A tryptophan on a helix stands out among the aromatic side chains of this site, which belongs to a nitroreductase family deazaflavin-dependent oxidoreductase from Chloroflexota.

Target sequence: MEQKLQHILKNSFAIRIEHKGRRTGRVRVVEVTYYWNGSDQIILSGYPGRRDWVANMSSDPTVTIYTVEGNNWYQIPGQSRVIVSRSQRNHYILKYLDRWNRLPGNRRSIISLVIKSIQLKEKLHMPWWGPFYFVQKIFDKMPCVEIILNGTPEESNFPPPSASPIKM

Starting binder, a helical protein of 80 residues: MLFLAALMILSAKGVSKKDKKKIKKVMDQIVEIMFNPSAASRLYNPDINKMTPEEKRRLRQEAFERAERELERLMREALA

In silico complex, binder last:
Amino acid sequence: MEQKLQHILKNSFAIRIEHKGRRTGRVRVVEVTYYWNGSDQIILSGYPGRRDWVANMSSDPTVTIYTVEGNNWYQIPGQSRVIVSRSQRNHYILKYLDRWNRLPGNRRSIISLVIKSIQLKEKLHMPWWGPFYFVQKIFDKMPCVEIILNGTPEESNFPPPSASPIKM
Amino acid sequence: MLFLAALMILSAKGVSKKDKKKIKKVMDQIVEIMFNPSAASRLYNPDINKMTPEEKRRLRQEAFERAERELERLMREALA
């Protein structure tokens, strides 16, 4: 992976995901926050609630990632998978939250403490109790989609496609 | 501290259901602002397709600060 693209993926707040609508087959584009493992894995998550793009990506896993930040525009082919195991969801959502908290201008001491507390709880093999029970209920409602990057990234001379309006 | 304290208040027996509901609502807003690039724009009604990344960051920061102040206010009222 090119170093310019690695820098963009490491430091961007958001990316755009082109995918197909489940019911219409029409191309849709969403701007979303993500976790990148430094290699071929992107995890999409976000605030609790249902997302059309989760259902769409489950139905047709072929996606294209577009970078929207940095000095260069890239598009990257990928394949999506909706994560359903609660244990795997918790693991990836924590990585997603930790990345978000480390981004420039986003850092919050409170969020760092919550993340560290959950990590310690998991290390001690403790159940989800008291305040952790509330966090688990939030996590259970958050989207969690894995994208595996499976093609050569291409630099574009054109800006990324506009994000579609969020429909409820 | 503030978010963890709010989580503990939601588990406490001595806090009314009404106060817990108010606190949970603002906590849900904070979570949405954290992870939805367009959440803050819904509060202030700008078009994210016309915004630079710097403008989006500034708007999110302002929205977080507002929501954190509201959460702190509600927690004080719940414990008063």
């Amino acid at each position: 992976m090119e170093q310019k693209l690695q820098h963009i993926l490491k430091n961007s707040f958001a990316i755009r995901i082109e995918h197909k609508g489940r019911r219409t087959g029409r191309v849709r584009v969403v701007e979303v926050t993500y976790y990148w493992n430094g290699s071929d894995q992107i995890i999409l998550s976000g605030y609790p609630g249902r997302r059309d793009w989760v259902a769409n990506m489950s139905s047709d896993p072929t996606v294209t990632i577009y970078t929207v930040e940095g000095n260069n525009w890239y598009q990257i082919p990928g394949q999506s998978r909706v994560i359903v195991s609660r244990s795997q969801r918790n693991h990836y959502i924590l990585k997603y939250l930790d990345r978000w908290n480390r981004l420039p201008g986003n850092r919050r001491s409170i969020i760092s403490l919550v993340i560290k507390s959950i990590q310690l709880k998991e290390k001690l093999h403790m159940p989800w109790w008291g305040p952790f029970y509330f966090v688990q209920k939030i996590f259970d409602k958050m989207p969690c989609v894995e994208i595996i990057l499976n093609g050569t990234p291409e630099e574009s001379n054109f800006p990324p496609p506009s994000a579609s309006p969020i429909k409820m | 501290m503030l978010f963890l304290a709010a989580l503990m208040i939601l588990s406490a027996k001595g806090v009314s259901k009404k106060d817990k509901k108010k606190i949970k609502k603002v906590m849900d807003q904070i979570v949405e602002i954290m992870f939805n690039p367009s959440a803050a724009s819904r509060l202030y009604n700008p078009d994210i397709n016309k915004m630079t990344p710097e403008e989006k960051r500034r708007l999110r920061q302002e929205a977080f600060e507002r929501a954190e102040r509201e959460l702190e206010r509600l927690m004080r009222e719940a414990l008063a």

Every structure and every effect on binding here is a computed prediction, not a measurement. Each mutant is made from the running best, initially the starting binder, and compared with it.

## Mutant 1

Problem: What happens when the binder's second helix changes glutamate 32 to valine and phenylalanine 35 to valine?

Solution: Predicted binding is weaker. Originally, binder Glu32 rests against target Tyr47, while Phe35 sits among target Gly46, Tyr96, Leu97 and Trp100, its backbone hydrogen-bonded to Thr33. Valine may underfill that hydrophobic pocket, but the mutant cannot be placed reliably, and either mutation could be responsible.

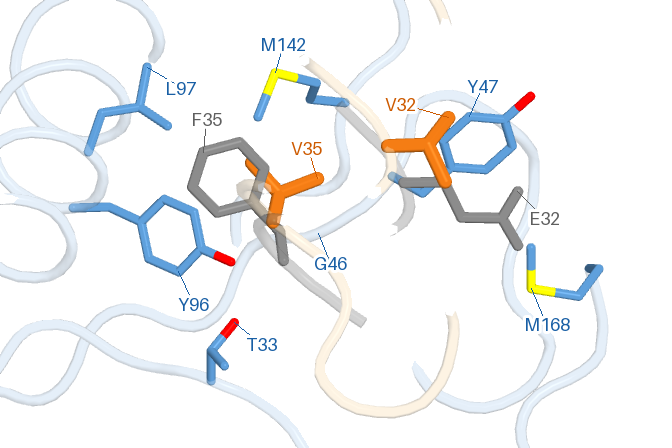
Phenylalanine 35 to valine and glutamate 32 to valine, old side chains gray and new orange, with target residues including Tyr47, Tyr96 and Leu97 in blue. Throughout, dashed lines are the polar contacts of just the one model drawn; only those that persist from model to model count as bonds in the text.

## Mutant 2

Problem: How about phenylalanine 35 to leucine, with glutamate 68 to glutamine in the fourth helix?

Solution: This pair comes out behind in the prediction, with an uncertain pose. Binder Glu68 has no lasting target contact, so suspicion falls on position 35. Leucine is hydrophobic but lacks a flat ring to lay against the pocket's aromatic walls.

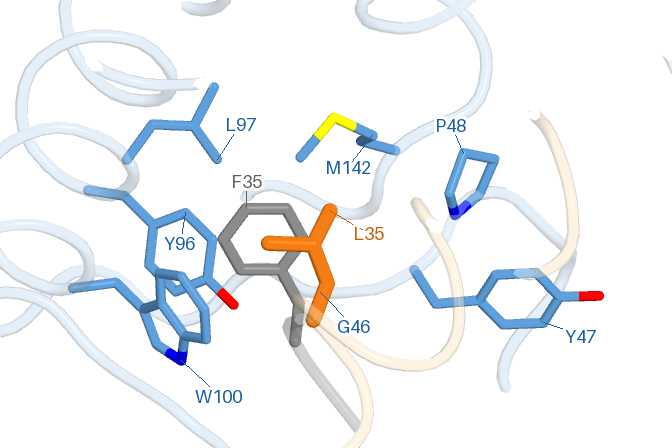
Phenylalanine 35 to leucine, near target Tyr47, Tyr96, Leu97 and Trp100.

## Mutant 3

Problem: What follows from leucine 4 to isoleucine, asparagine 36 to valine and lysine 56 to glutamate?

Solution: The combination is predicted to diminish binding. Beforehand, Leu4 in the binder's first helix touches target Leu113, loop residue Asn36 touches target Tyr47, and Lys56 in the fourth helix forms a salt bridge with target Glu31. Reversing that charge could create repulsion, though no dependable pose shows it.

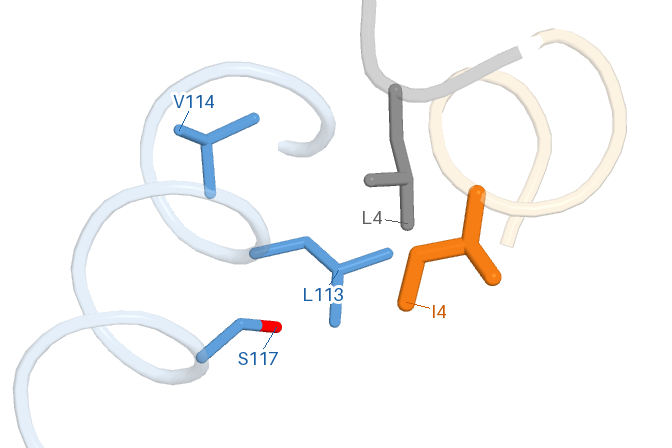
Leucine 4 to isoleucine, beside target Leu113, Val114 and Ser117.

## Mutant 4

Problem: Where do phenylalanine 35 to methionine and lysine 56 to serine leave the design?

Solution: They leave it behind in the prediction, its placement unresolved. Flexible methionine may fill the pocket less snugly than a ring, and serine cannot make the salt bridge to target Glu31. Either loss could matter.

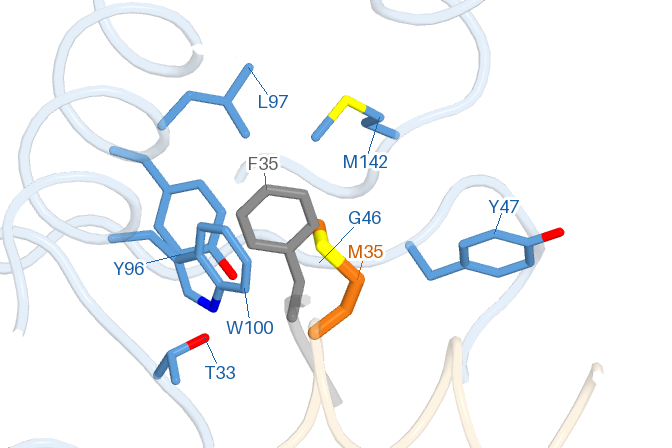
Phenylalanine 35 to methionine, among target Tyr96, Leu97, Trp100 and Met142.

## Mutant 5

Problem: What do you expect from phenylalanine 35 to histidine and arginine 60 to asparagine?

Solution: Binding is predicted to weaken, and the new contacts are uncertain. Histidine offers a ring, but a smaller, more polar one that may suit the pocket poorly. The binder's fourth helix also gives up the long arginine that lies against target Phe13.

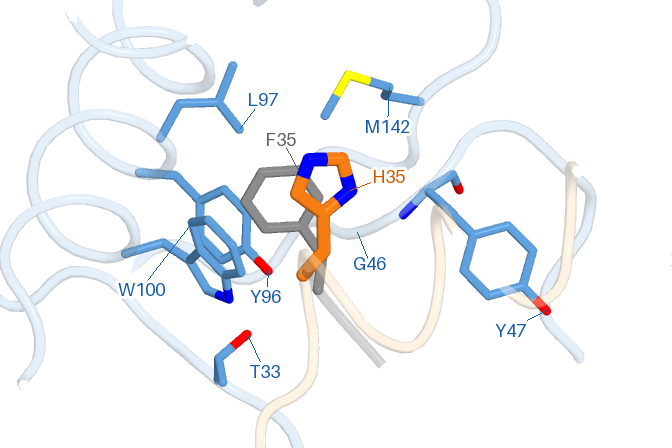
Phenylalanine 35 to histidine, with target Thr33, Tyr96, Leu97 and Trp100.

## Mutant 6

Problem: How does the binder fare with phenylalanine 35 to aspartate and glutamine 61 to alanine?

Solution: It falls behind in the prediction, without a trustworthy pose. Burying aspartate's charge in a hydrophobic pocket is probably costly, and alanine cannot keep the hydrogen bond from binder Gln61 to target Arg108.

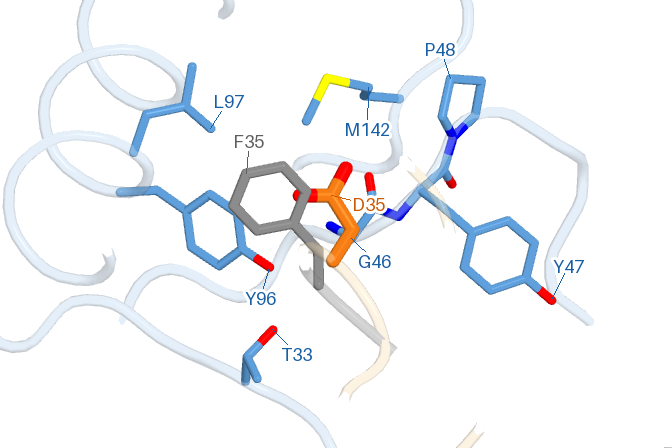
Phenylalanine 35 to aspartate, laid onto the earlier design's pose near target Tyr47, Tyr96 and Leu97.

## Mutant 7

Problem: What if phenylalanine 35 to valine accompanies proline 53 to glutamate in the fourth helix?

Solution: Predicted binding diminishes. Binder Pro53 lies against target Glu69, so a glutamate there might be repelled, adding to any space valine leaves in the pocket. Both remain inferences, as the mutant's placement is unclear.

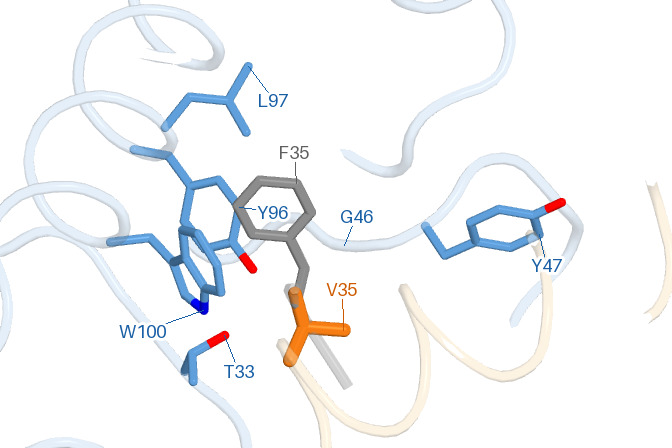
Phenylalanine 35 to valine, beside target Gly46, Tyr96, Leu97 and Trp100.

## Mutant 8

Problem: What is the effect of leucine 7 to phenylalanine and phenylalanine 35 to tyrosine?

Solution: The prediction is weaker binding, with no settled pose. Tyrosine adds only a hydroxyl, but the pocket may lack room or a partner for it. In the binder's first helix, a bulkier residue might also disturb the contact Leu7 makes with target Phe134.

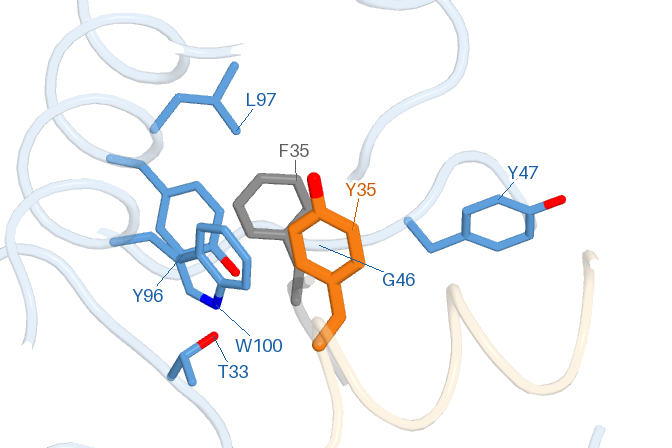
Phenylalanine 35 to tyrosine, among target Thr33, Tyr96, Leu97 and Trp100.

## Mutant 9

Problem: How do leucine 2 to alanine and glutamate 32 to phenylalanine compare with the running best?

Solution: Predicted binding is about the same, so the starting binder stays. Binder position 2 has no persistent contact either way. Phe32 keeps the contact with target Tyr47 and adds Pro48 and Met168, but the hydrogen bond from binder Phe35's backbone to target Thr33 disappears. Gain and loss may cancel.

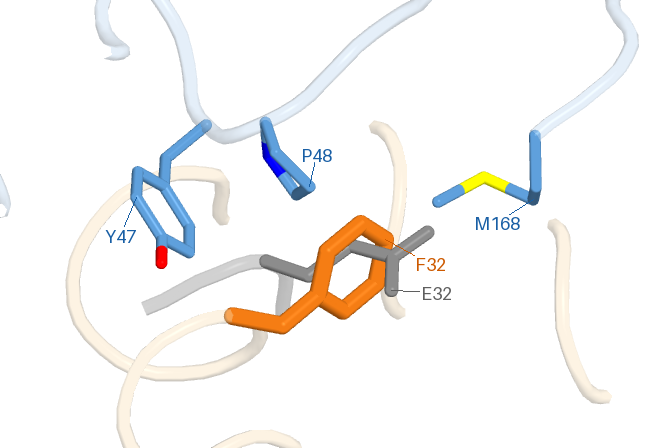
Glutamate 32 to phenylalanine, with target Tyr47, Pro48 and Met168.

## Mutant 10

Problem: What comes of methionine 8 to phenylalanine in the first helix and serine 38 to glutamine in the loop after the second?

Solution: Predicted binding is far stronger, making this the running best. Binder Ser38 only grazes target Ile166, whereas Gln38 packs against target Glu31 and Ile166 and hydrogen-bonds to the backbones of Glu31 and Ser164. Its longer reach and amide plausibly explain the gain.

Binder position 8 makes no steady contact before or after, yet an indirect contribution remains possible. The pose also shifts, separating binder Leu7 from target Phe134 and binder Met34 from target Ile111.

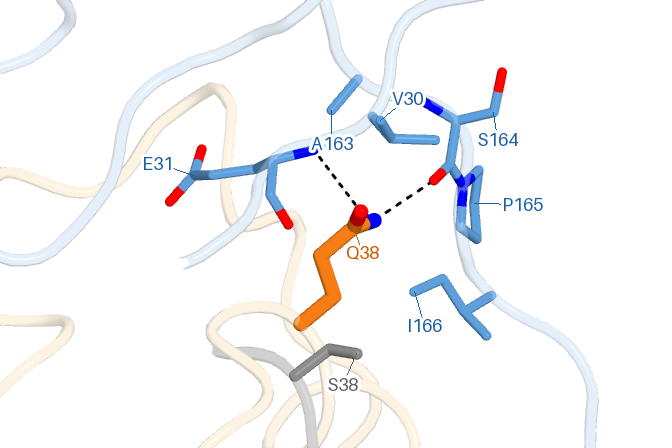
Serine 38 to glutamine, near target Glu31, Ser164 and Ile166.

## Mutant 11

Problem: What do the loop mutations asparagine 36 to lysine and asparagine 49 to glutamine do?

Solution: They are predicted to diminish binding sharply, and no reliable pose emerges. In the running best, binder Asn36 touches target Tyr47, while Asn49 rests on target Ser162 and hydrogen-bonds to Arg16 and the backbone of Ala163. An extra carbon could misalign that amide, although the new lysine may also contribute.

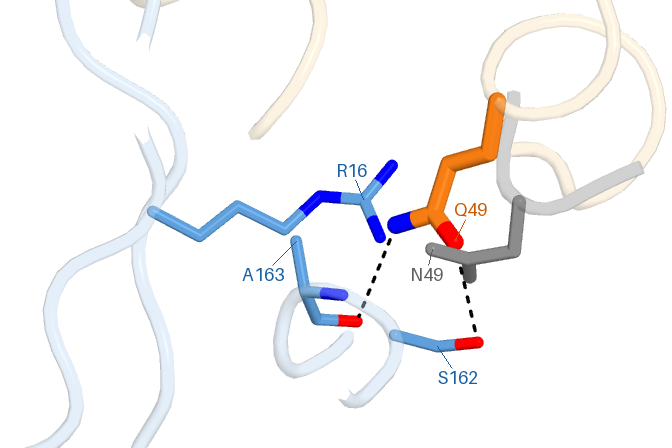
Asparagine 49 to glutamine, with target Arg16, Ser162 and Ala163.

## Mutant 12

Problem: How would you judge glutamine 38 to tryptophan with asparagine 49 to valine?

Solution: This mutant comes out far behind in the prediction, its position on the target uncertain. Both mutations remove amides that hydrogen-bond to the target's backbone. Valine's side chain cannot replace those bonds, and tryptophan may be too bulky between target Glu31 and Ile166.

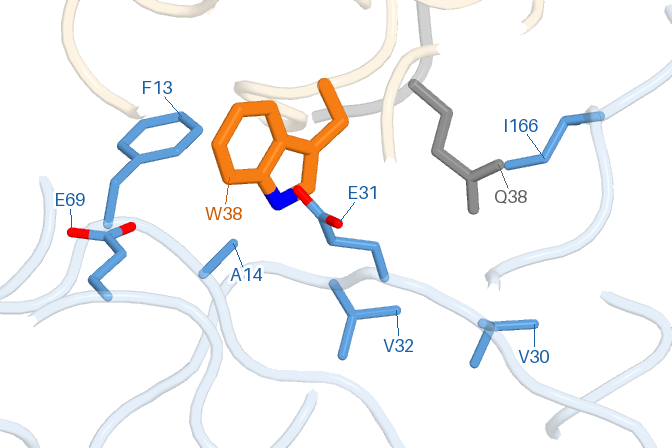
Glutamine 38 to tryptophan, laid onto the earlier design's pose near target Phe13, Glu31 and Ile166.

## Mutant 13

Problem: What about lysine 24 to tryptophan in the second helix and alanine 39 to isoleucine in the third?

Solution: The pair is predicted to boost binding and joins the running best. Binder Lys24 has no steady contact, while Trp24 just brushes target Phe134, Ile138 and Lys141. Position 39 makes no lasting contact in either form.

Elsewhere, binder Leu7 and Leu10 settle against target Phe134 and binder Phe3 against target Ile110, though binder Asn36 leaves target Tyr47. The broader hydrophobic packing may matter more than the tryptophan's light touch.

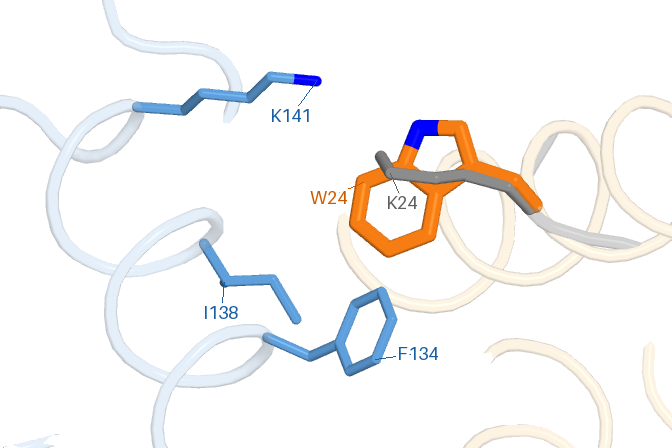
Lysine 24 to tryptophan, with the old binder laid onto the new pose beside target Phe134, Ile138 and Lys141.

## Mutant 14

Problem: What results from lysine 13 to proline, aspartate 28 to glutamate and phenylalanine 64 to leucine?

Solution: The mutant comes out ahead in the prediction, and all three mutations carry forward. Binder loop position 13 stays without steady contact. In the second helix, Glu28 does what Asp28 does, packing against and hydrogen-bonding to target Tyr47 and forming a salt bridge with Lys141.

Binder Leu64 only skims target Arg108, where Phe64 packs, and binder Trp24 gains contact with target Lys137. These small differences do not clearly explain the result.

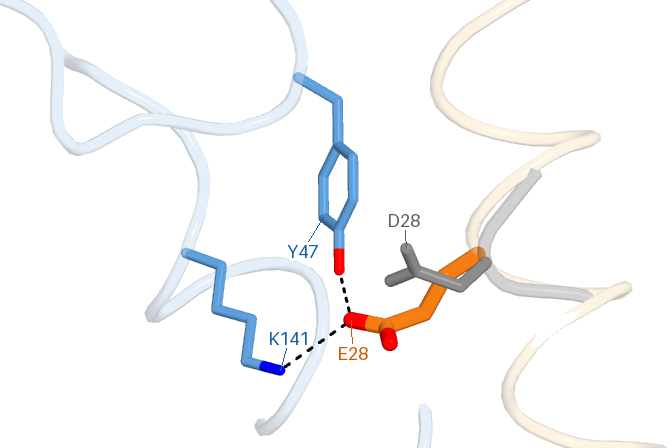
Aspartate 28 to glutamate, with target Tyr47 and Lys141.

## Mutant 15

Problem: How does the design respond to arginine 42 to glutamine in the third helix and arginine 60 to tyrosine in the fourth?

Solution: Predicted binding is much weaker. Binder position 42 trades target Met168 for Pro165 and a hydrogen bond to Ile166's backbone. Tyr60 keeps target Phe13 and adds packing and a hydrogen bond with Trp100. Binder Ile39 and Arg57 gain contacts too.

However, binder Pro37 loses its hold on target Ala14, Glu31 and Val32. Unseating that central loop may outweigh all the additions.

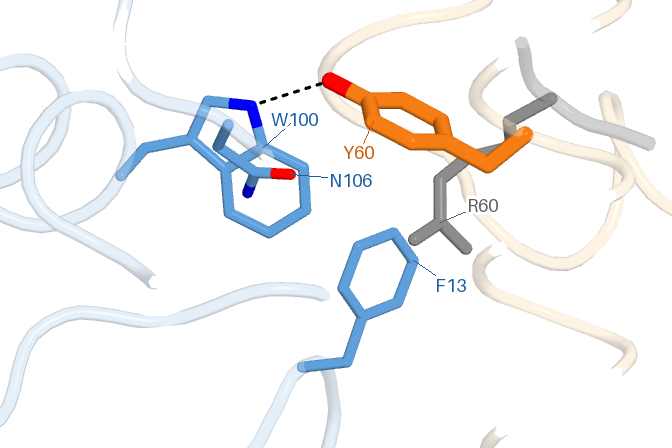
Arginine 60 to tyrosine, near target Phe13, Trp100 and Asn106.

## Mutant 16

Problem: What happens with glutamate 28 to methionine and lysine 56 to glutamate?

Solution: Binding is predicted to diminish, so the running best stands. Binder Met28 touches target Ile138 but gives up Tyr47 and the salt bridge to Lys141. Binder Glu56 makes no steady contact, losing the bridge to target Glu31 along with lysine's unfavorable closeness to Arg16. Packing also rearranges around target Tyr47 and Pro48, and binder Trp24 leaves target Lys137. The lost charge pairs are a plausible cause, though neither is tested alone.

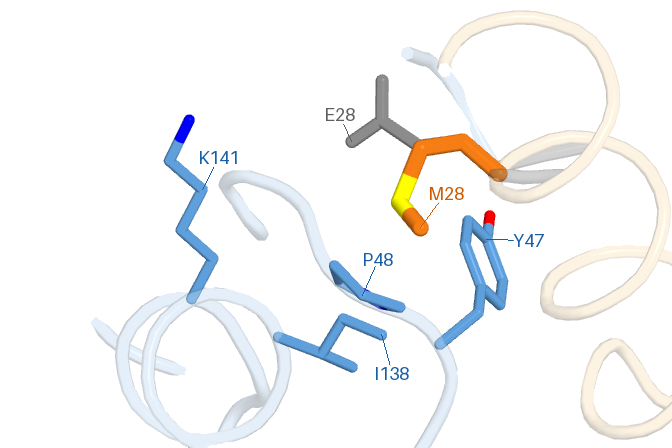
Glutamate 28 to methionine, with target Tyr47, Pro48, Ile138 and Lys141.

## The design and its target

Mutant 14 is the best overall, with predicted binding far stronger than at the start. It carries Phe8, Pro13, Trp24, Glu28, Gln38, Ile39 and Leu64.

Final sequence: MLFLAALFILSAPGVSKKDKKKIWKVMEQIVEIMFNPQIASRLYNPDINKMTPEEKRRLRQEALERAERELERLMREALA

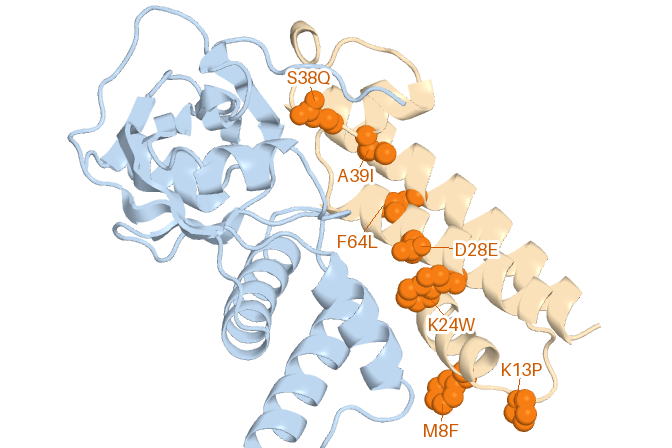
The whole final complex, with the target pale blue, the binder pale orange and side chains that differ from the start as orange spheres.

The predictions favor phenylalanine at binder position 35, in the pocket of target Gly46, Tyr96, Leu97 and Trp100. Every mutant replacing it falls behind, though each carries another mutation. Beside it, the favored binder keeps Met34 against target Trp100 and Pro37 seated on target Phe13, Ala14 and residues 31 to 33.

Around that center, the predictions favor amides that reach the target's backbone, with glutamine at binder position 38 and asparagine at 49. They also favor complementary charges, pairing binder Glu28 with target Lys141 and binder Lys56 with target Glu31, and hydrophobic cover for target Phe134 from binder Leu7, Leu10 and Trp24. They argue against replacing the pocket's phenyl ring, disturbing those amides, breaking the salt bridges, or adding contacts at the expense of binder Pro37.